Substitutions in a minibinder against a MaoC-like domain-containing protein

The target is a MaoC-like domain-containing protein from Chloroflexota.

Target sequence: MPVISKEIKQKNLNAYAKASGDDNPLHLDPEFAAKTQFGGIIAHGMLTLAFVSEMMAAAHGRDWLESGGLRVRFKGAAYVGDRVDVWGNLAKEDGLSRNYSVGVRNSTSGQELITGTAGLDIKQG

Starting binder sequence: FDFKLGEEYEITLKDASADDDLSAVTFYFRPLDDSQSGPAYLVAVREDGTEAASAEATIRNLDDQ

Here is the predicted structure of the unmutated complex.
Amino acid sequence: MPVISKEIKQKNLNAYAKASGDDNPLHLDPEFAAKTQFGGIIAHGMLTLAFVSEMMAAAHGRDWLESGGLRVRFKGAAYVGDRVDVWGNLAKEDGLSRNYSVGVRNSTSGQELITGTAGLDIKQG
Amino acid sequence: FDFKLGEEYEITLKDASADDDLSAVTFYFRPLDDSQSGPAYLVAVREDGTEAASAEATIRNLDDQ
């Protein structure tokens, strides 16, 4: 699988909020975030999930976007300054169907952020 | 909209429009409403901000039955 590794930066969360419309102060306002169970600003869960789609599209191009599916569980958070790594391994191949074990790991904290599966159908052409 | 920790979600993609080369793009999800389940788009943008791809996404919270 392609290697995807990202540093979480406030400027990227600000841009993601504008692009996605998810302006939850948990991702944007340090004073608000400090009062939550997280104690500080964390990345959007959808932003880290989009990194999995980045990996799958790098590996499979349009086929990912045309037939891709994810089944995932969110398990942790990434703080500003953390580095996260996307991982994926082919788990099942059946005809044109491919199924991967995938996830996002916070390499700063050692915590899994996302675990699950990604499936798609390869187009014969 | 943001995911709940410990809960499981299913996302399915269809009806894509995409360039042949998606190697230098950033992806984001654009929900159509504030719910944790429902229609959205997965969008890829180039470094100059132009759209390289989009797909319809359906997001389901599998624990919210």
């Amino acid at each position: 699988m392609p290697v995807i590794s990202k540093e979480i930066k406030q400027k990227n969360l600000n841009a993601y909020a504008k692009a996605s419309g998810d302006d939850n102060p948990l991702h944007l306002d340090p004073e608000f975030a400090a009062k939550t169970q997280f104690g500080g600003i964390i990345a959007h869960g959808m932003l880290t999930l989009a990194f999995v789609s980045e990996m799958m599209a790098a590996a499979h191009g349009r086929d990912w976007l045309e037939s891709g599916g994810l089944r995932v569980r969110f398990k942790g958070a990434a703080y500003v300054g953390d580095r996260v790594d996307v991982w994926g391994n082919l788990a099942k191949e059946d005809g044109l169907s491919r199924n991967y074990s995938v996830g996002v790991r916070n390499s700063t904290s050692g915590q899994e952020l996302i675990t699950g599966t990604a499936g798609l159908d390869i187009k014969q052409g | 909209f943001d995911f709940k920790l410990g809960e499981e979600y299913e996302i399915t993609l269809k009806d894509a429009s995409a360039d042949d080369d998606l190697s230098a793009v950033t992806f984001y999800f654009r929900p159509l409403d504030d719910s944790q389940s429902g229609p959205a788009y997965l969008v890829a943008v180039r470094e100059d901000g132009t759209e390289a791809a989009s797909a319809e996404a359906t997001i389901r919270n599998l624990d919210d039955q």

Every structure and every effect on binding described here is a computer prediction, not a measurement.

Step 1. Is E7D predicted to be a gain, a loss or neutral for binding? Neutral. The binder's Glu7, in its first strand, only grazes the target. Aspartate makes a backbone hydrogen bond with target Phe74, to no evident benefit. The starting design remains the reference, the best design so far, on which each step builds.

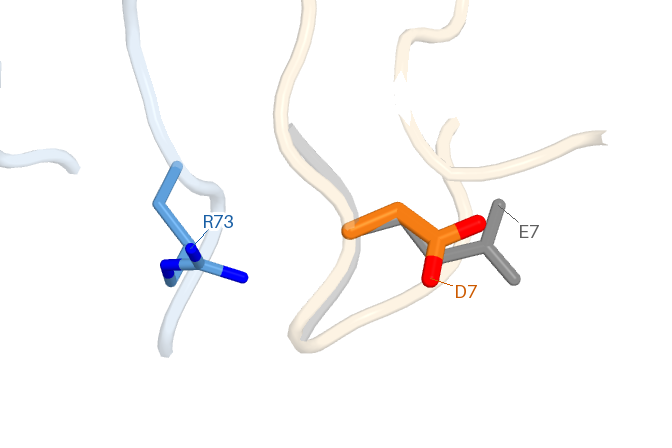
E7D beside target Arg73, with the old side chain in gray, the new one in orange and the target in blue. Here and below, any dashes link polar atoms that lie close in one sampled model; the discussion ignores those that don't recur across predictions.

Step 2. Could E7K with K14R weaken the interaction? Unlikely; it is predicted to stay similar. The binder's Lys7 makes the same backbone bond as aspartate did, and position 14 only brushes target Leu65 and Glu66 as either lysine or arginine. Charge at position 7 seems to matter little, and neither substitution is kept.

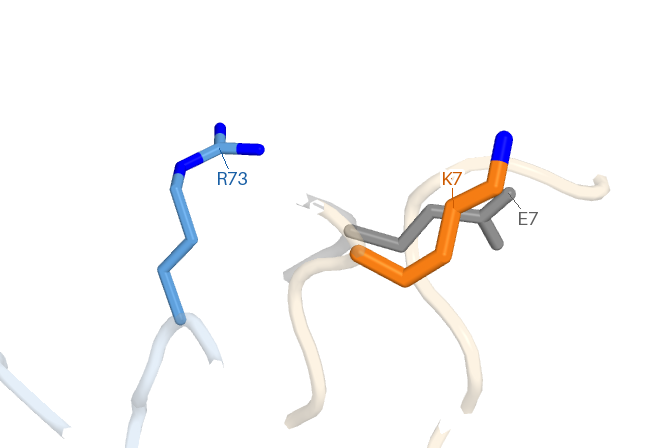
E7K beside target Arg73.

Step 3. Is the L5I variant predicted to bind more strongly? No, it appears comparable. The binder's loop residue Leu5 rests against target Phe38, Phe74, Lys75 and Gly76. Isoleucine, equal in size and also hydrophobic, keeps all but Phe74. The reference stays.

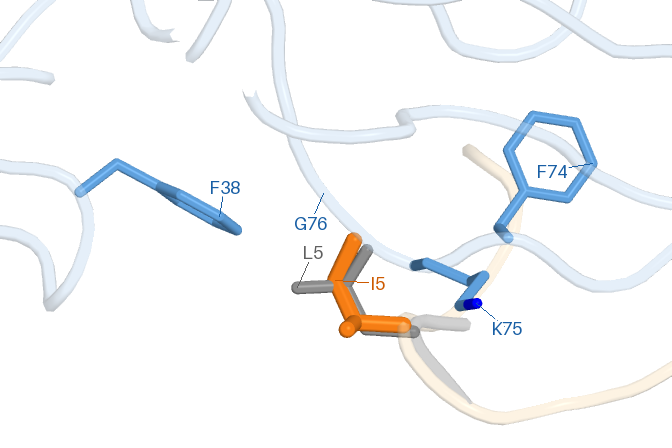
L5I among target Phe38, Phe74, Lys75 and Gly76.

Step 4. What is the predicted binding outcome of F3V with Y28H? An improvement, and both enter the reference. In the binder's opening loop, Val3 keeps phenylalanine's contacts with target Met46 and Phe74 but exchanges Leu49 for Gly45. In its second strand, His28 lies against target Tyr16 and Ala19, as tyrosine did. Smaller side chains may fit more comfortably, but neither substitution can be credited alone.

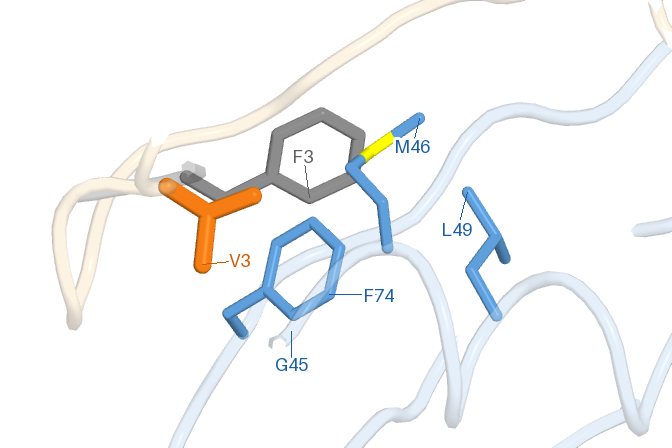
F3V among target Gly45, Met46, Leu49 and Phe74.

Step 5. Should we call L5Y a gain, a loss or neutral? A predicted loss, so leucine stays. Tyrosine retains the contacts with target Phe38, Phe74 and Gly76 and also reaches Ala77. Touching more of the target need not help: since isoleucine is tolerated, this site may prefer a medium aliphatic side chain to a large ring with a hydroxyl.

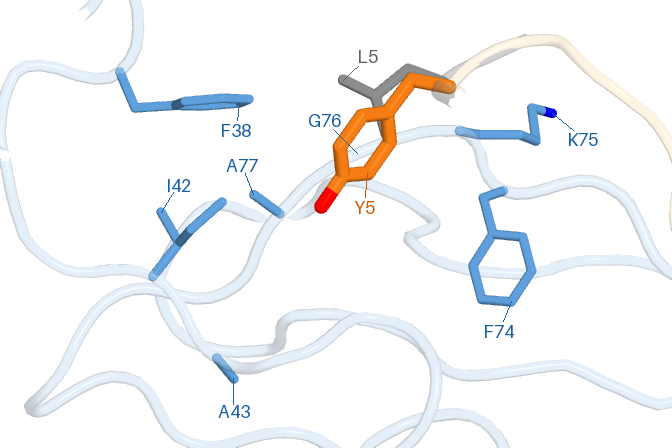
L5Y with nearby target residues, including Phe38, Phe74, Gly76 and Ala77.

Step 6. Could E7S weaken the interaction? Yes, it is predicted to, and it is dropped. Serine preserves the backbone hydrogen bond that the binder's Glu7 now makes with target Phe74, so the contacts leave this result unexplained.

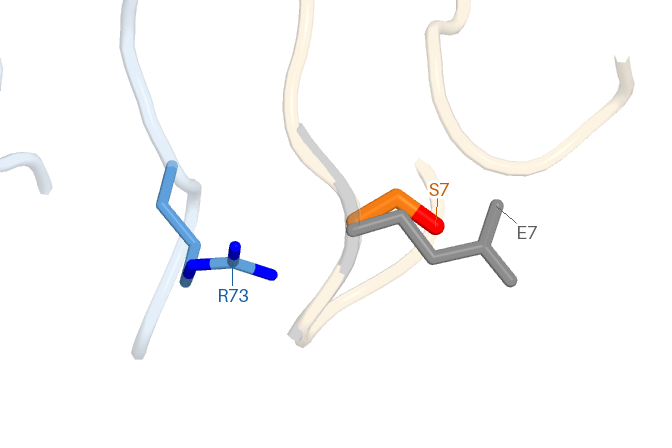
E7S beside target Arg73.

Step 7. Is the E8D variant expected to bind more strongly? No, it looks comparable, and the reference stands. Glu8, in the binder's first strand, lies along target Arg71 and forms salt bridges with Arg71 and Arg73. The shorter aspartate holds only Arg73, and binder Gly6 and Glu7 each lose a backbone hydrogen bond. The bridge to Arg71 appears dispensable.

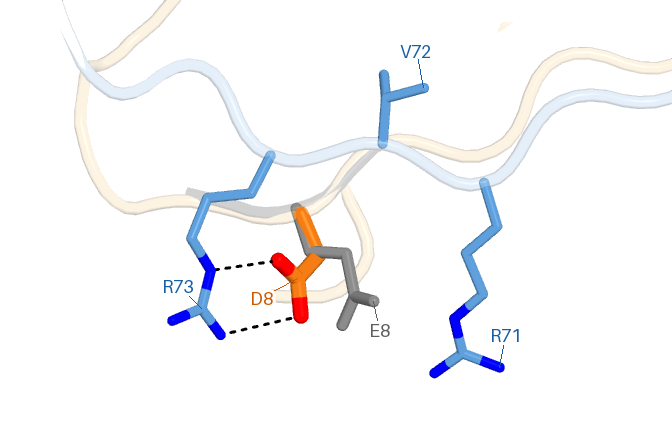
E8D facing target Arg71, Val72 and Arg73.

Step 8. What does I11V with F27Y do to binding? The prediction is a reduction, so the pair is discarded. The binder's Val11 keeps isoleucine's packing and backbone bond with target Leu70 but no longer reaches Leu49. Its Tyr27 keeps phenylalanine's contacts with target Glu54 and Ala57 but loses Ser53 and Leu65. Looser packing at either site could be responsible; this step cannot separate them.

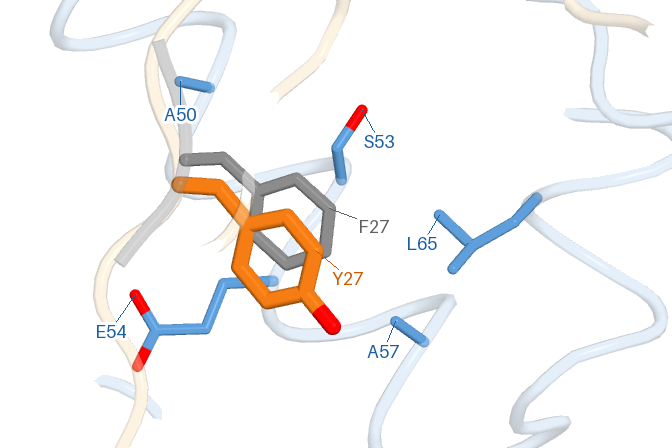
F27Y among target Ala50, Ser53, Glu54, Ala57 and Leu65.

Step 9. Is D2K with E8D predicted to strengthen binding? No, it appears far weaker, and neither is kept. In the reference, binder Asp2 hydrogen-bonds to target Asn24 and His27, and binder Glu8 pairs with target Arg71 and Arg73. The variant cannot be placed reliably, so its contacts are unknown. Because E8D alone is neutral, suspicion falls on D2K or the combination, even though lysine removes a negative charge near target Asp22.

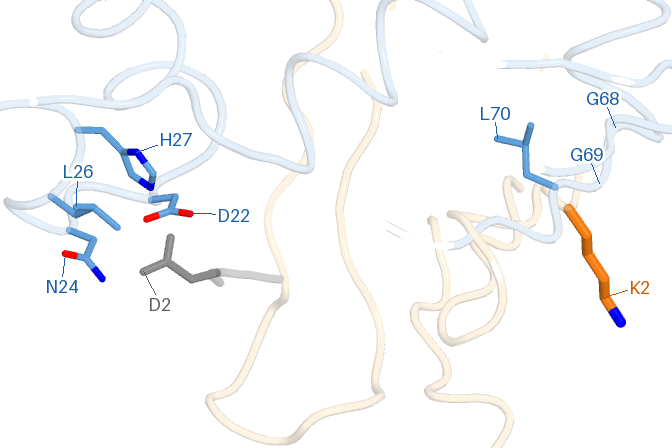
D2K, overlaid on the reference's pose, with target residues including Asp22, Asn24, Leu26 and His27.

Step 10. Could L13V weaken the interaction? Yes, the predicted loss is large, and leucine stays. The binder's Leu13, in the first strand, nestles against target Trp64, Leu65 and Gly68. Valine preserves the backbone bond to Gly68 but falls short of Trp64, and several contacts elsewhere disappear. Leucine's reach to the tryptophan probably matters.

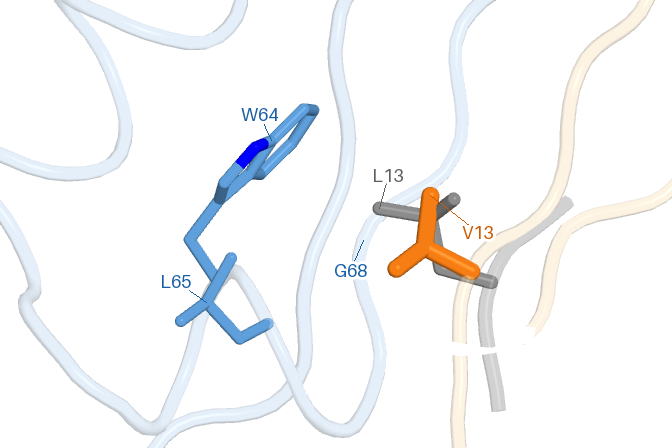
L13V beside target Trp64, Leu65 and Gly68.

Step 11. Is L13Q with A55G a gain, a loss or neutral? A large predicted loss, leaving the reference unchanged. The binder's Gln13 reaches target Trp64 and even hydrogen-bonds to its backbone, but gives up Leu65. In the fourth strand, Gly55 loses alanine's contact with that same target leucine. A polar amide may suit this hydrophobic patch poorly, and glycine may loosen the strand; either could contribute.

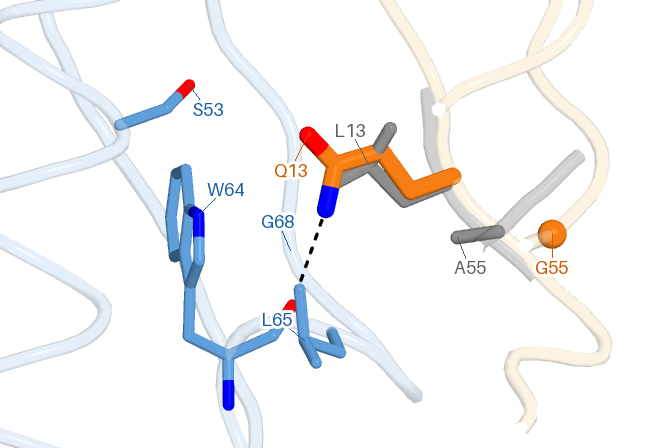
L13Q and A55G with target Ser53, Trp64, Leu65 and Gly68.

Step 12. What is the binding outcome of F29L? A large computed reduction, so phenylalanine stays. From the binder's second strand, Phe29 presses against target Met46, Leu49 and Ala50, all helical. Leucine keeps the backbone hydrogen bond to target Tyr16 but, of those three, touches only Met46. The broad ring seems to fill space that leucine cannot.

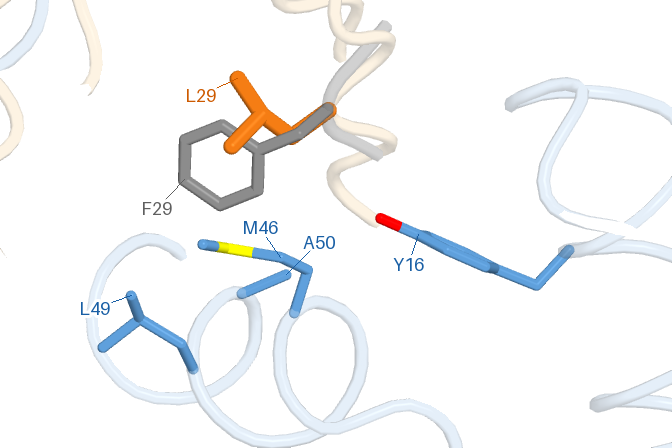
F29L among target Tyr16, Met46, Leu49 and Ala50.

Step 13. How would you class A40F: gain, loss or neutral? A predicted gain, and it joins the reference. Position 40, in the binder's third strand, has no lasting contact with the target before or after. Elsewhere, binder Ala18 settles against target Arg62 and binder Ile59 against target Met46, while binder Asp2 and Val3 shed some contacts. The ring may act indirectly by adjusting the binder's own packing.

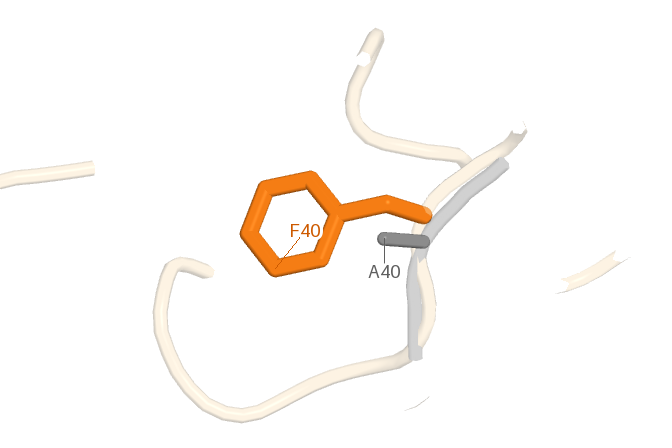
A40F, with no target residue close enough to be drawn.

Step 14. Could I11V on its own weaken the interaction? Unlikely; modelled binding stays similar, and the reference keeps isoleucine. Valine again holds target Leu70 and loses Leu49. This points toward F27Y as the trouble in step 8, although the reference has changed since then.

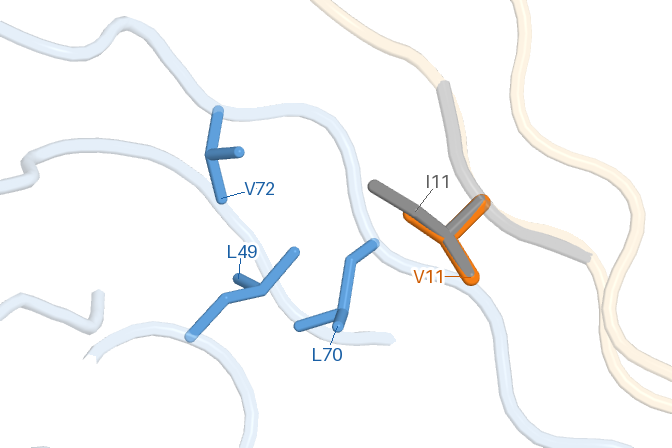
I11V near target Leu49, Leu70 and Val72.

Step 15. Is the F1M variant predicted to bind more strongly? Yes, and it becomes the reference. Like phenylalanine, methionine at the binder's N-terminus leans on target Met46 and hydrogen-bonds through its backbone to target Asp22. A flexible side chain may fit more easily, but the unchanged contacts do not explain the gain.

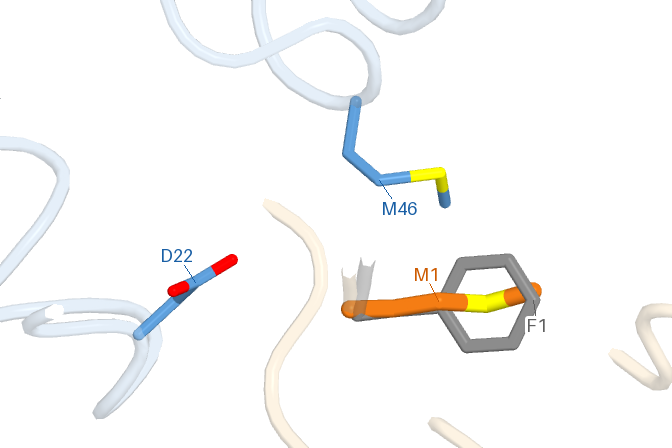
F1M beside target Asp22 and Met46.

Step 16. What does L62M do to binding? No meaningful shift is predicted, and leucine stays. Either hydrophobic side chain in this binder loop lies against target Arg71. The binder also loses Glu7's backbone bond and Glu8's salt bridge to target Arg73, without evident cost.

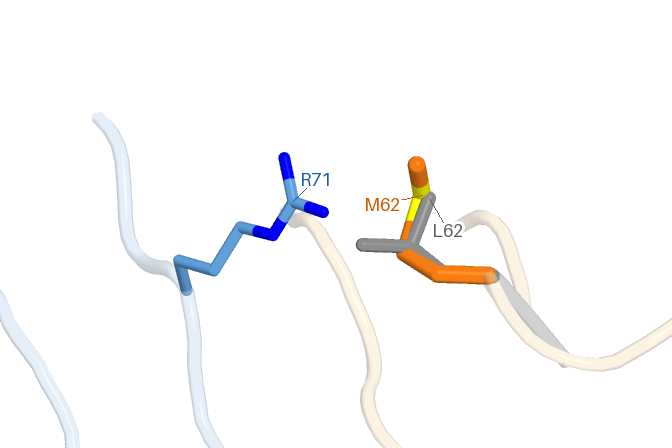
L62M beside target Arg71.

The best design overall is the reference from step 15, carrying F1M, F3V, Y28H and A40F. It is predicted to bind far better than the starting design, and its interface is modelled with confidence.

Final binder sequence: MDVKLGEEYEITLKDASADDDLSAVTFHFRPLDDSQSGPFYLVAVREDGTEAASAEATIRNLDDQ

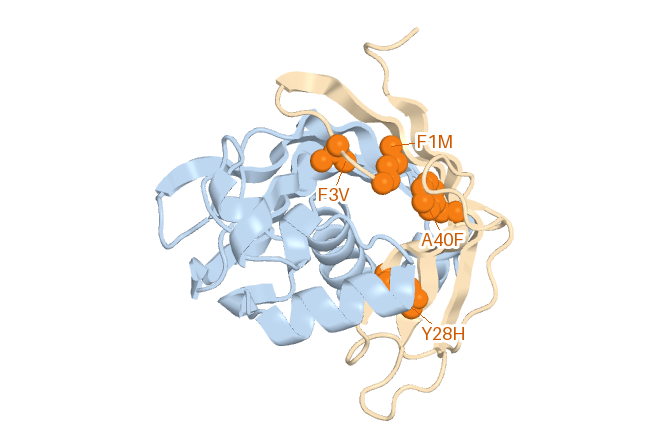
The final complex, with the target in pale blue, the binder in pale orange and the side chains that differ from the start as orange spheres.

So what does this target want from a binder? The predictions favor a first strand that pairs its backbone with target Gly68, Leu70, Val72 and Phe74, supported by hydrophobic side chains of sufficient reach. The clearest are binder Leu13, against target Trp64 and Leu65, and binder Phe29, against target Met46, Leu49 and Ala50. They also favor leucine or isoleucine at binder position 5 and, less certainly, phenylalanine at 27 and aspartate at 2. The predicted gains come from the binder's Met1, Phe40, and Val3 together with His28, while positions 8, 11, 14 and 62 tolerate conservative substitutions.

The predictions argue against shrinking the binder's Leu13 or Phe29, and against tyrosine at 5 or serine at 7. Lysine at 2, glutamine at 13, tyrosine at 27 and glycine at 55 are also suspect, though each appears only alongside another substitution.